# Reading mutations in a minibinder for phosphinothricin N-acetyltransferase

The target is phosphinothricin N-acetyltransferase from Planctomycetota.

Target sequence: MQTTNSQTAEPAIQIRQATPQDGEQVAAIYNHYIEIGSATFDGAHQTTSAISARIKAPVPDGWYVAERVKALGDAIDGWACARRYSERYGYRFSCETAIYLRPEAVARGAADLLQARIDRHCRTCNLHHAVARIIATNDRSMRFHYRHGYEMVGIQKEIGRMNGRWVDVAILQKVF

Starting binder sequence: MKTVEQLQVEFVLLWDKFWDEAEEKGKPELGKEFLKRFDEVMDDKKALEKLLKELKEAYKEITA

Structure prediction before any mutation:
Amino acid sequence: MQTTNSQTAEPAIQIRQATPQDGEQVAAIYNHYIEIGSATFDGAHQTTSAISARIKAPVPDGWYVAERVKALGDAIDGWACARRYSERYGYRFSCETAIYLRPEAVARGAADLLQARIDRHCRTCNLHHAVARIIATNDRSMRFHYRHGYEMVGIQKEIGRMNGRWVDVAILQKVF
Amino acid sequence: MKTVEQLQVEFVLLWDKFWDEAEEKGKPELGKEFLKRFDEVMDDKKALEKLLKELKEAYKEITA
Repeated sequence: MQTTNSQTAEPAIQIRQATPQDGEQVAAIYNHYIEIGSATFDGAHQTTSAISARIKAPVPDGWYVAERVKALGDAIDGWACARRYSERYGYRFSCETAIYLRPEAVARGAADLLQARIDRHCRTCNLHHAVARIIATNDRSMRFHYRHGYEMVGIQKEIGRMNGRWVDVAILQKVF
Repeated sequence: MKTVEQLQVEFVLLWDKFWDEAEEKGKPELGKEFLKRFDEVMDDKKALEKLLKELKEAYKEITA
């Protein structure tokens, strides 16, 4: 096998719409954070079938994956979604956004590209308002969202309970 | 020649570094403006090449 110098260039990442076939890798990434009790309040593993069903949800919901170009096999580095904010009619132009990466993929550009695609999805689908809920001590995520145009709405004090501690959640928003 | 996907990664990695420098100098709006333009052109290879060249020049200036 010949090795080329292509490995010294920045790795290529393709952002594409998720399909139900991505459900296993998407679930695996999310379940990692559930297992360590970090970045999510979900307490139980999500099955592949549950995730695949959410991926199928019709517009304005949107799911995207960051895929390494020319990788073999399971090559998803992260995923992002915009999900309708509420079933109540008045919220029909509002969504909640989330991004999760494999730990090894952090700081390699995937989150920025996923967020850019989510923003385009929102504009294309006429979503007017995006909400992000971030554990208030997660400075990395807070700075990430600020750089992508989110601003603070407020702090929900002790709204969650994880790992034996009460947890504050920051509510951030972006208006398109 | 680079693909549009390679250019996108190159842009966002440099943009994060540029943002760090701009923020340290009290000018975070510069990073916001580049992101806004990126959102507009990220899938257009020719436009993205132009934007990336501009970002490289801006990065050289802010780190000089």

Every structure here is predicted, and every verdict on binding is computed from those models rather than measured.

## p.Val9Lys

Val9, in the binder's first helix, rests against target Ala12 and Ile13. What happens when lysine takes its place?

Result: A large predicted loss, so the starting design remains the parent. The candidate cannot be placed reliably on the target, perhaps because a long, charged side chain suits this nonpolar contact poorly.

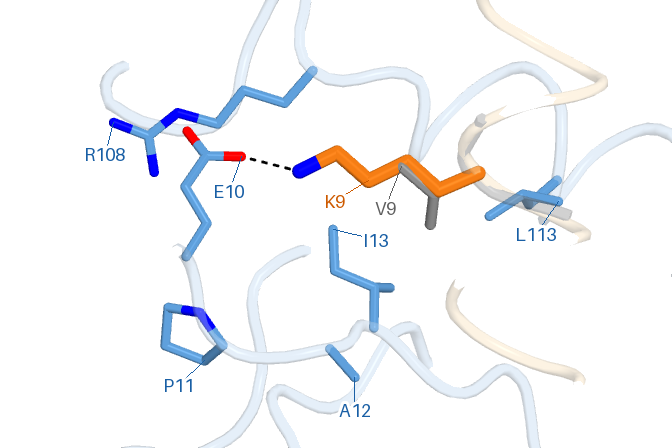
Close-up of p.Val9Lys, with the old side chain gray, the new one orange and target residues, including Ala12 and Ile13, blue. Dashes in these pictures mark polar contacts in a single prediction; the description keeps to bonds found in a majority of the models.

## p.Asp43Ser

Binder loop residue Asp43 forms a salt bridge with target Arg120. How does a small, neutral serine fare here?

Result: The modelled interface deteriorates sharply. The binder sits differently, with Ser43 only grazing target Ala12, which suggests that the salt bridge helps set its orientation.

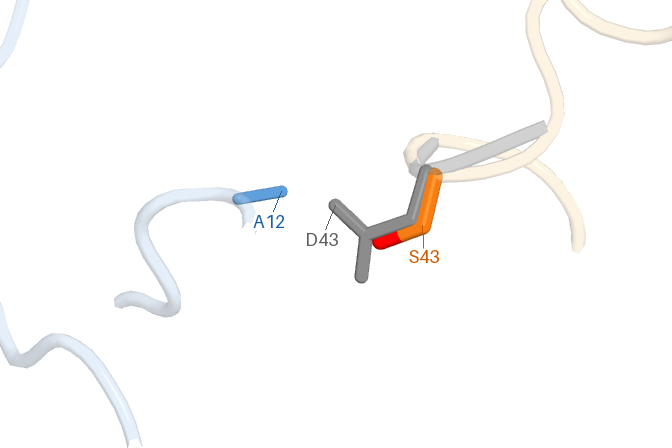
The p.Asp43Ser site near target Ala12, with the old binder laid onto the new pose.

## p.Gln8Tyr

Gln8, in the binder's first helix, lies against target Leu113. What does an aromatic tyrosine do in its place?

Result: The predicted effect is strongly negative. No dependable binding arrangement emerges, so contacts cannot explain the loss, though the rigid ring may be harder to accommodate than glutamine.

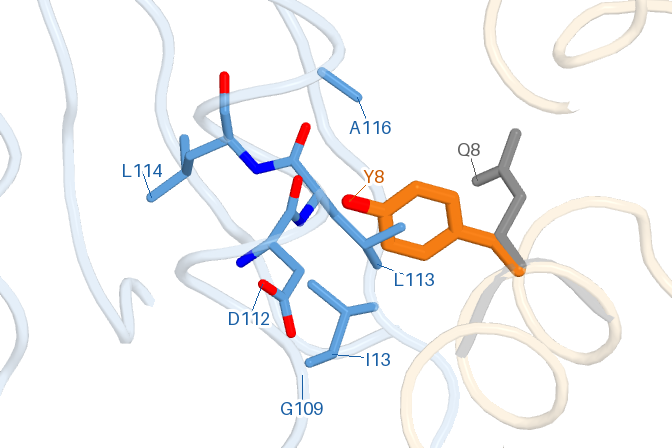
The p.Gln8Tyr candidate laid onto the parent's pose, near target Ile13 and Leu113.

## p.Asp43Tyr

This candidate replaces binder Asp43, the partner of target Arg120, with tyrosine. What follows from trading a charge for a ring?

Result: A predicted loss. In a different pose, Tyr43 lies against target Ala12 and Gln14 and hydrogen-bonds to the backbone of target Ile13. These contacts may explain why it costs less than serine, although neither retains the salt bridge.

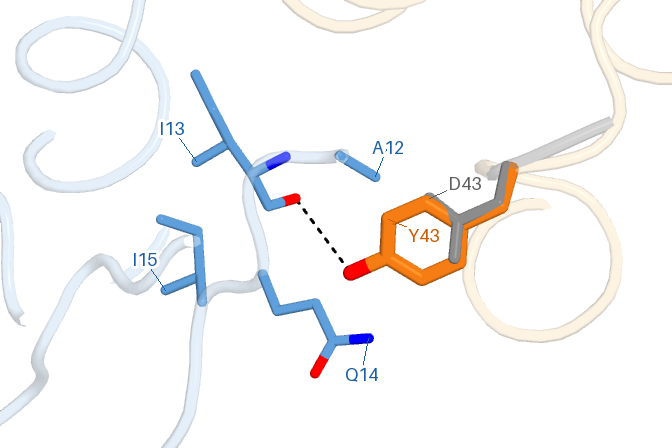
The p.Asp43Tyr site near target Ala12, Ile13 and Gln14, with the old binder laid onto the new pose.

## p.Trp19Glu

Trp19, in the binder's first helix, leans on target Tyr146 and Arg147. How does glutamate, opposite in charge to that arginine, compare?

Result: The mutation is predicted to be very harmful, leaving the binder's placement uncertain. A possible charge pair apparently cannot replace the broad packing surface of an aromatic ring.

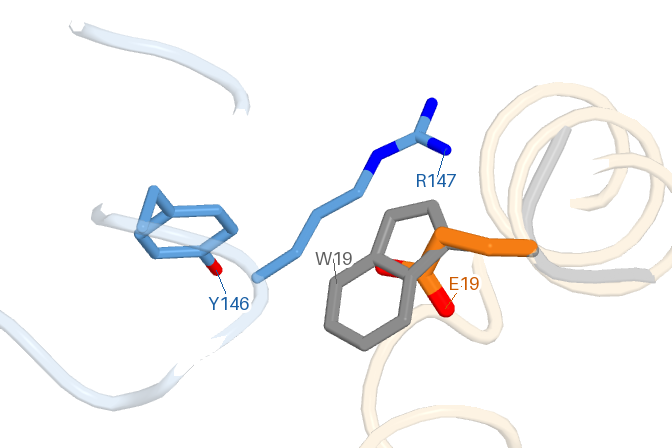
The p.Trp19Glu candidate laid onto the parent's pose, beside target Tyr146 and Arg147.

## p.Leu13Phe

Leu13, in the binder's first helix, touches target Arg108. What changes with phenylalanine, also hydrophobic but larger?

Result: The modelled interface deteriorates greatly. Phe13 still meets target Arg108, but binder Glu5, Gln8 and Asp20 lose their respective contacts with target Ile13, Leu113 and Arg147. The ring probably disturbs how the whole helix sits.

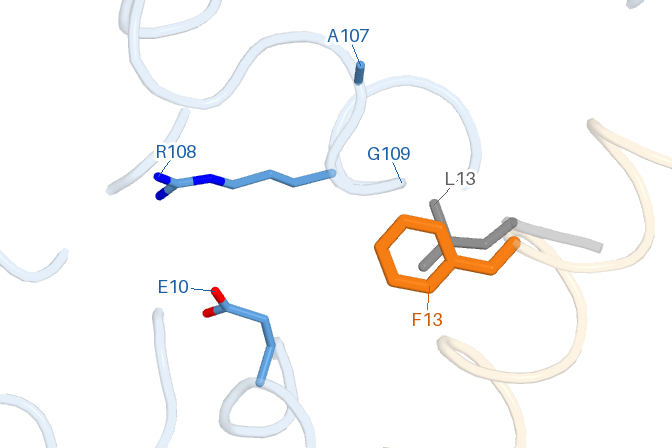
The p.Leu13Phe site beside target Arg108 and Gly109.

## p.Asp16Arg

Asp16, in the binder's first helix, makes a salt bridge and a backbone hydrogen bond to target Arg147, yet lies near the similarly charged target Asp112. What does reversing its charge with arginine do?

Result: The predicted loss is large. Arg16 pairs with target Asp112 but brings positive charge beside target Arg147. Binder Trp15 also leaves Asp112, and binder Asp20 loses its bridge to Arg147. Complementing the target arginine seems to matter more than relieving the acidic repulsion.

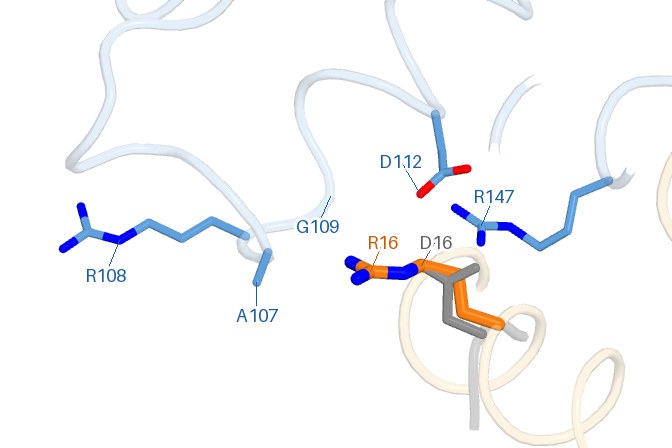
The p.Asp16Arg site with target Asp112 and Arg147.

## p.Leu13Lys

Here binder Leu13, which rests on target Arg108, becomes lysine. How does a flexible, positive side chain fare?

Result: The predicted effect is negative. Lys13 keeps the Arg108 contact and forms a salt bridge with target Glu10, while binder Asp39 loses its bridge to target Arg123. Flexibility may make lysine less disruptive than phenylalanine, but compact, neutral leucine appears to fit better than either.

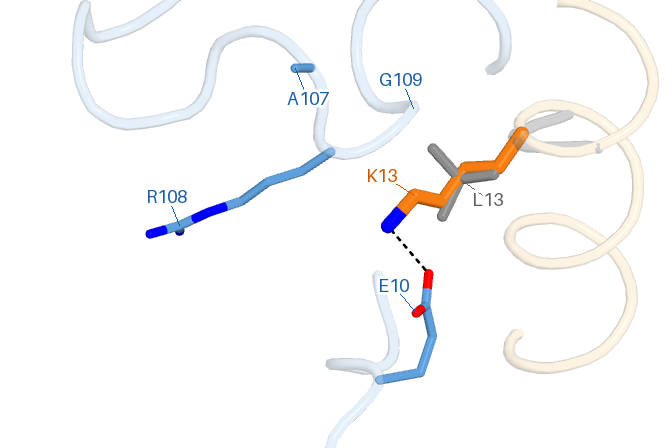
The p.Leu13Lys site with target Glu10 and Arg108.

## p.Pro28Glu

Pro28, in the binder's second helix, only brushes target Tyr146. Does a change to glutamate matter?

Result: It is predicted to be very harmful. Glu28 makes no lasting target contact, and binder Gln8 and Trp15 part from target Leu113 and His148, respectively. The cause may be indirect, with proline helping to shape the binder itself.

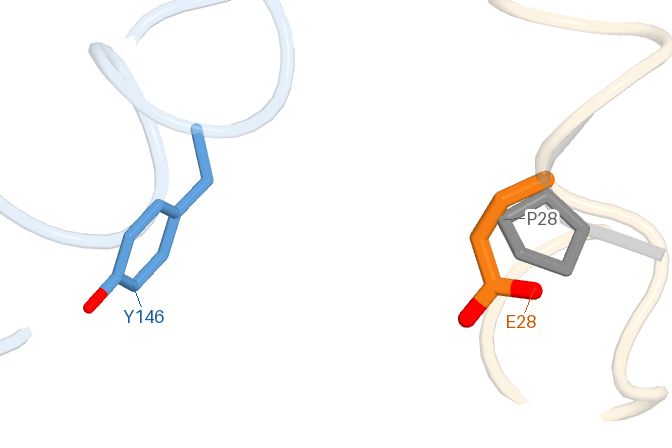
The p.Pro28Glu site near target Tyr146.

## p.Asp16Lys

Binder Asp16 pairs with target Arg147 while sitting close to target Asp112. How does lysine, with its compact positive tip, behave between them?

Result: The modelled interface deteriorates. Lys16 lies against the like-charged Arg147, whose bridge to binder Asp20 disappears, and binder Gln8 and Trp15 lose some packing. The loss is milder than with arginine, but both point to a preference for negative charge here.

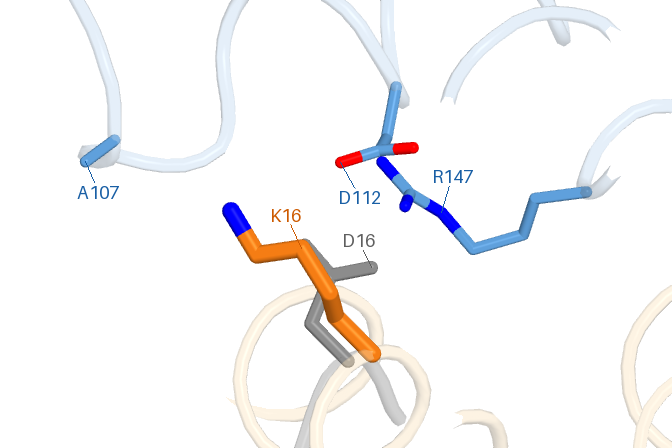
The p.Asp16Lys site with target Asp112 and Arg147.

## p.Lys32Leu

Lys32, in the binder's second helix, makes glancing contact with target Tyr146. What is the effect of a nonpolar leucine?

Result: The mutation is predicted to be harmless but no real help, and the parent is unchanged. Leu32 merely skims target Tyr146, Arg147 and Gly149, probably too lightly to matter.

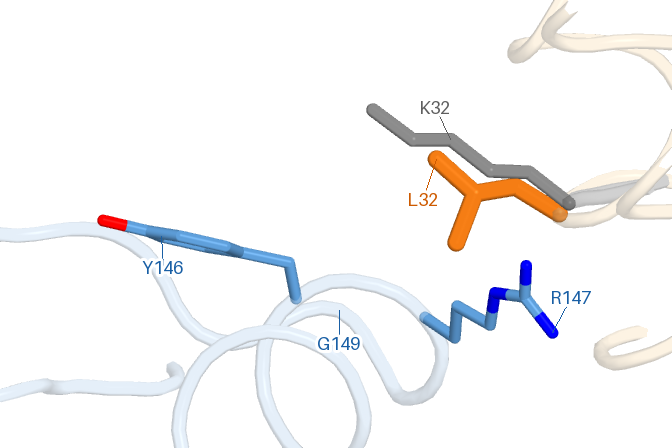
The p.Lys32Leu site near target Tyr146, Arg147 and Gly149.

## p.Asp39Ser

Asp39, in the binder's second helix, forms a salt bridge with target Arg123 and a backbone hydrogen bond to target Arg120, close to the acidic target Asp119. What happens when serine removes the charge?

Result: A predicted gain, and this candidate becomes the parent. Ser39 keeps the backbone bond, hydrogen-bonds to Arg123 and nestles against target Ala116. It plausibly escapes repulsion from Asp119 while preserving a polar link.

Elsewhere, binder Asp20 and Glu23 gain salt bridges to target Arg143, and the backbone of binder Glu40 bonds to Arg120. Binder Glu5, Gln8 and Trp15 give up some packing.

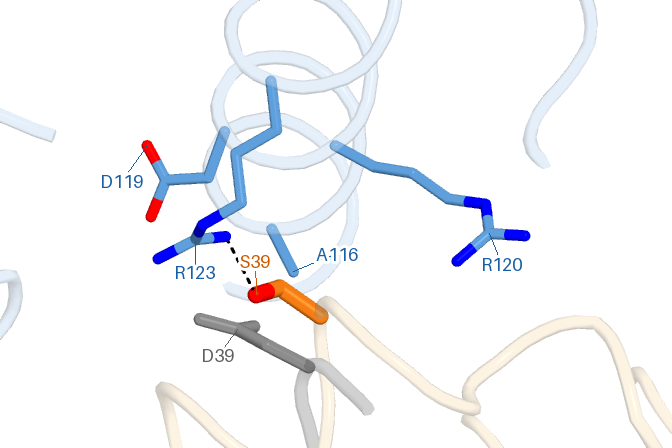
The p.Asp39Ser site among target Ala116, Asp119, Arg120 and Arg123.

## p.Glu40Trp

In the new parent, second-helix Glu40 reaches target Arg120 through a backbone hydrogen bond. What does a bulky tryptophan do here?

Result: The mutation is predicted to be harmful. Trp40 lies against target Arg123, but the backbone bonds from binder positions 39 and 40 to Arg120 vanish. The added packing seems not to repay them.

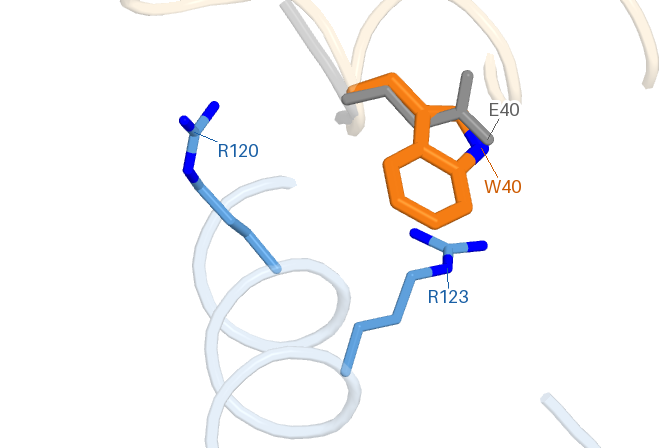
The p.Glu40Trp site beside target Arg120 and Arg123.

## p.Leu35His

Leu35, in the binder's second helix, sits against target His148. How does histidine, which can also form hydrogen bonds, compare?

Result: The predicted effect is negative. Yet His35 both touches and hydrogen-bonds to His148, binder Trp15 regains contact with that residue, and binder Asp20 and Glu23 pair with target Arg147. These contacts do not explain the loss; partly burying a polar ring is one possible cost.

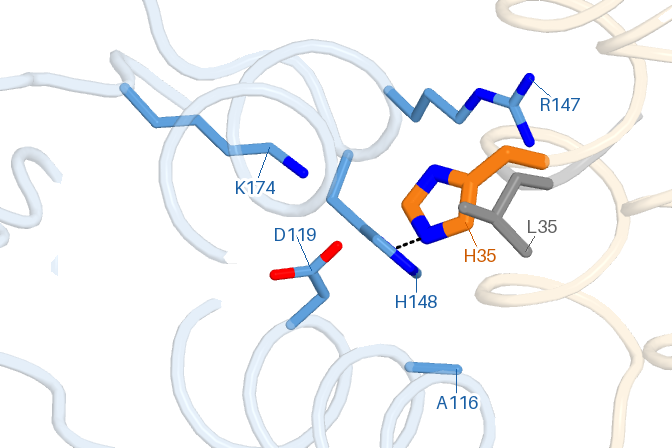
The p.Leu35His site near target Arg147 and His148.

## p.Val12Phe

Val12, in the binder's first helix, fits against target Gly109, Asp112 and Leu113. What follows when phenylalanine enlarges it?

Result: The modelled interface deteriorates severely. Phe12 leaves Gly109 and extends to target Ala116 and His148, and the binder shifts. Binder Phe38 loses target Leu113 and Ala116, while binder Ser39 loses its backbone bond to target Arg120. The new ring likely competes for the surface that Phe38 occupies.

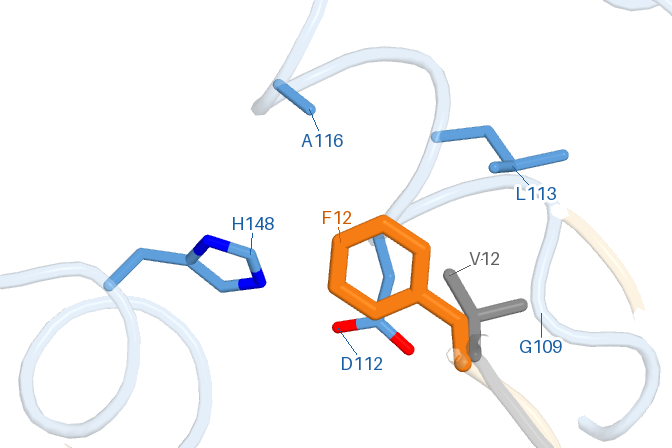
The p.Val12Phe site among target Gly109, Asp112, Leu113, Ala116 and His148.

## p.Ser39Ala

Binder Ser39 touches target Ala116 and hydrogen-bonds to target Arg120 and Arg123. What happens when alanine takes away its hydroxyl?

Result: A predicted loss. Ala39 retains only the backbone bond to Arg120, and the bridges from binder Asp20 and Glu23 to target Arg143 disappear. Since alanine is also neutral, serine's value probably lies partly in its hydroxyl.

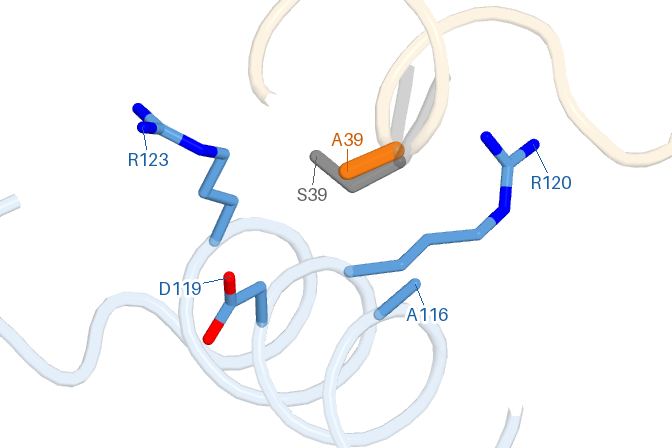
The p.Ser39Ala site with target Ala116, Arg120 and Arg123.

## p.Met42Ala

Binder loop residue Met42 lies across target Ala116, Arg117 and Arg120. How does the much shorter alanine fare?

Result: The predicted effect is strongly negative. Ala42 scarcely reaches Arg120, binder Ser39 and Glu40 lose their backbone bonds to it, and binder Glu23 separates from target Arg143. Methionine may both fill space and hold Arg120 in position for its other partners.

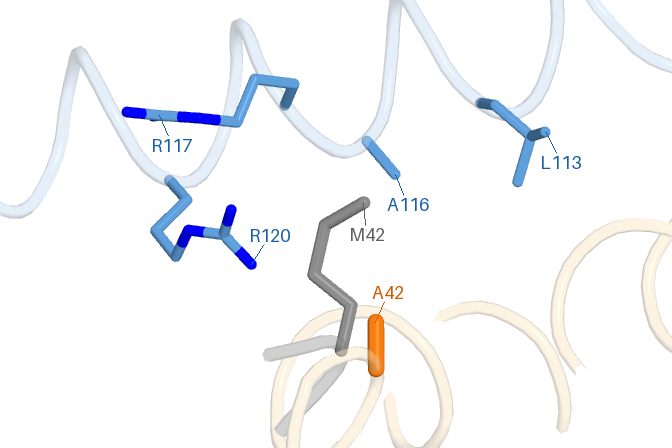
The p.Met42Ala site with target Ala116, Arg117 and Arg120.

## p.Trp19Tyr

Binder Trp19 contacts target Tyr146 and Arg147. What does tyrosine, a smaller aromatic residue, do in its place?

Result: The modelled interface improves, and the mutation joins Ser39 in the parent. Tyr19 stays against Arg147, although neither it nor binder Lys32 now packs against Tyr146. Set beside the glutamate candidate, this suggests that a ring against Arg147 is what counts, but the contacts do not show why tyrosine outdoes tryptophan.

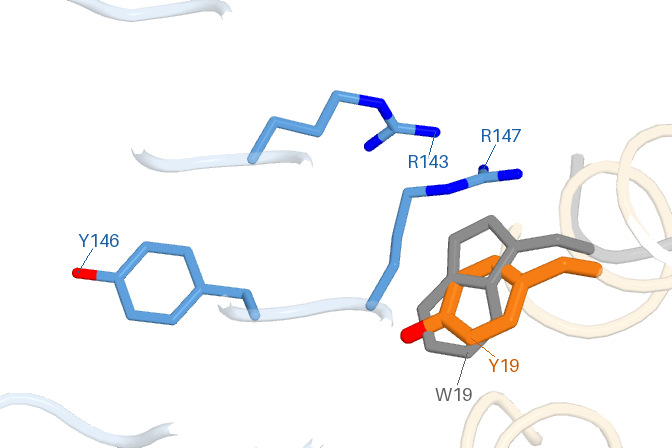
The p.Trp19Tyr site near target Arg143, Tyr146 and Arg147.

## p.Leu35Ile

Binder Leu35 rests on target His148. Isoleucine is the same size but branches closer to the backbone, so does shape alone make a difference?

Result: The mutation is predicted to be helpful and is kept. Ile35 maintains the His148 contact, and binder Trp15 regains its own. The altered branching may let both settle around the target histidine while keeping position 35 nonpolar.

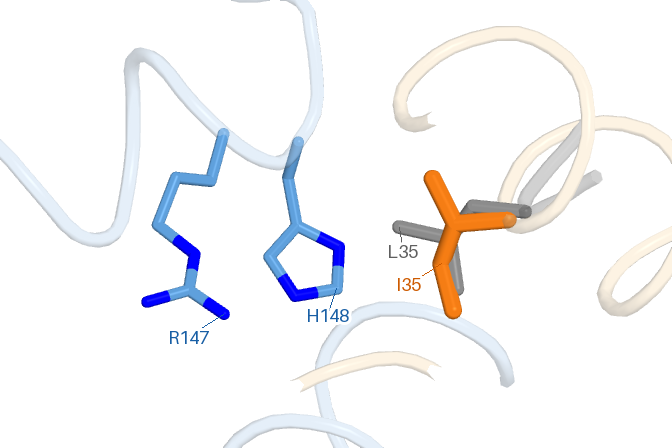
The p.Leu35Ile site beside target Arg147 and His148.

## The best design in the series

The top candidate combines p.Trp19Tyr, p.Leu35Ile and p.Asp39Ser. It shows a large predicted gain over the start, and its interface is modelled with confidence.

Final binder sequence: MKTVEQLQVEFVLLWDKFYDEAEEKGKPELGKEFIKRFSEVMDDKKALEKLLKELKEAYKEITA

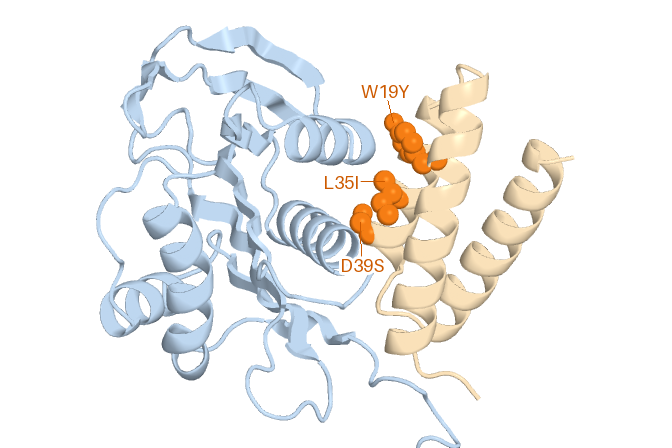
The whole final complex, with the target pale blue, the binder pale orange and the side chains that differ from the start as orange spheres.

## What this target wants from a binder

Along the binder's first helix, the predictions favor modest nonpolar side chains: Val12 against target Gly109, Asp112 and Leu113, and Leu13 against target Arg108. Target Arg147 is best served by an acid at binder position 16 and an aromatic ring, preferably tyrosine, at 19. Binder Trp15 spans target Asp112, Arg147 and His148, though no candidate varies it.

On the second helix, the models prefer Ile35 against target His148, with room left for binder Phe38 on target Leu113 and Ala116. At binder position 39 they favor serine, neutral beside target Asp119 yet able to bond to target Arg123. In the binder's loop, long Met42 and acidic Asp43 engage target Arg117 and Arg120.

The predictions argue against aromatic bulk at binder positions 8, 12, 13, 40 and 43, positive charge at 9, 13 and 16, glutamate at 19 or 28, and histidine at 35. They also disfavor shortening Met42 or neutralizing Asp43. Overall, they favor subtle changes that preserve the contacts with target Arg120 and Arg147 over new contacts made at their expense.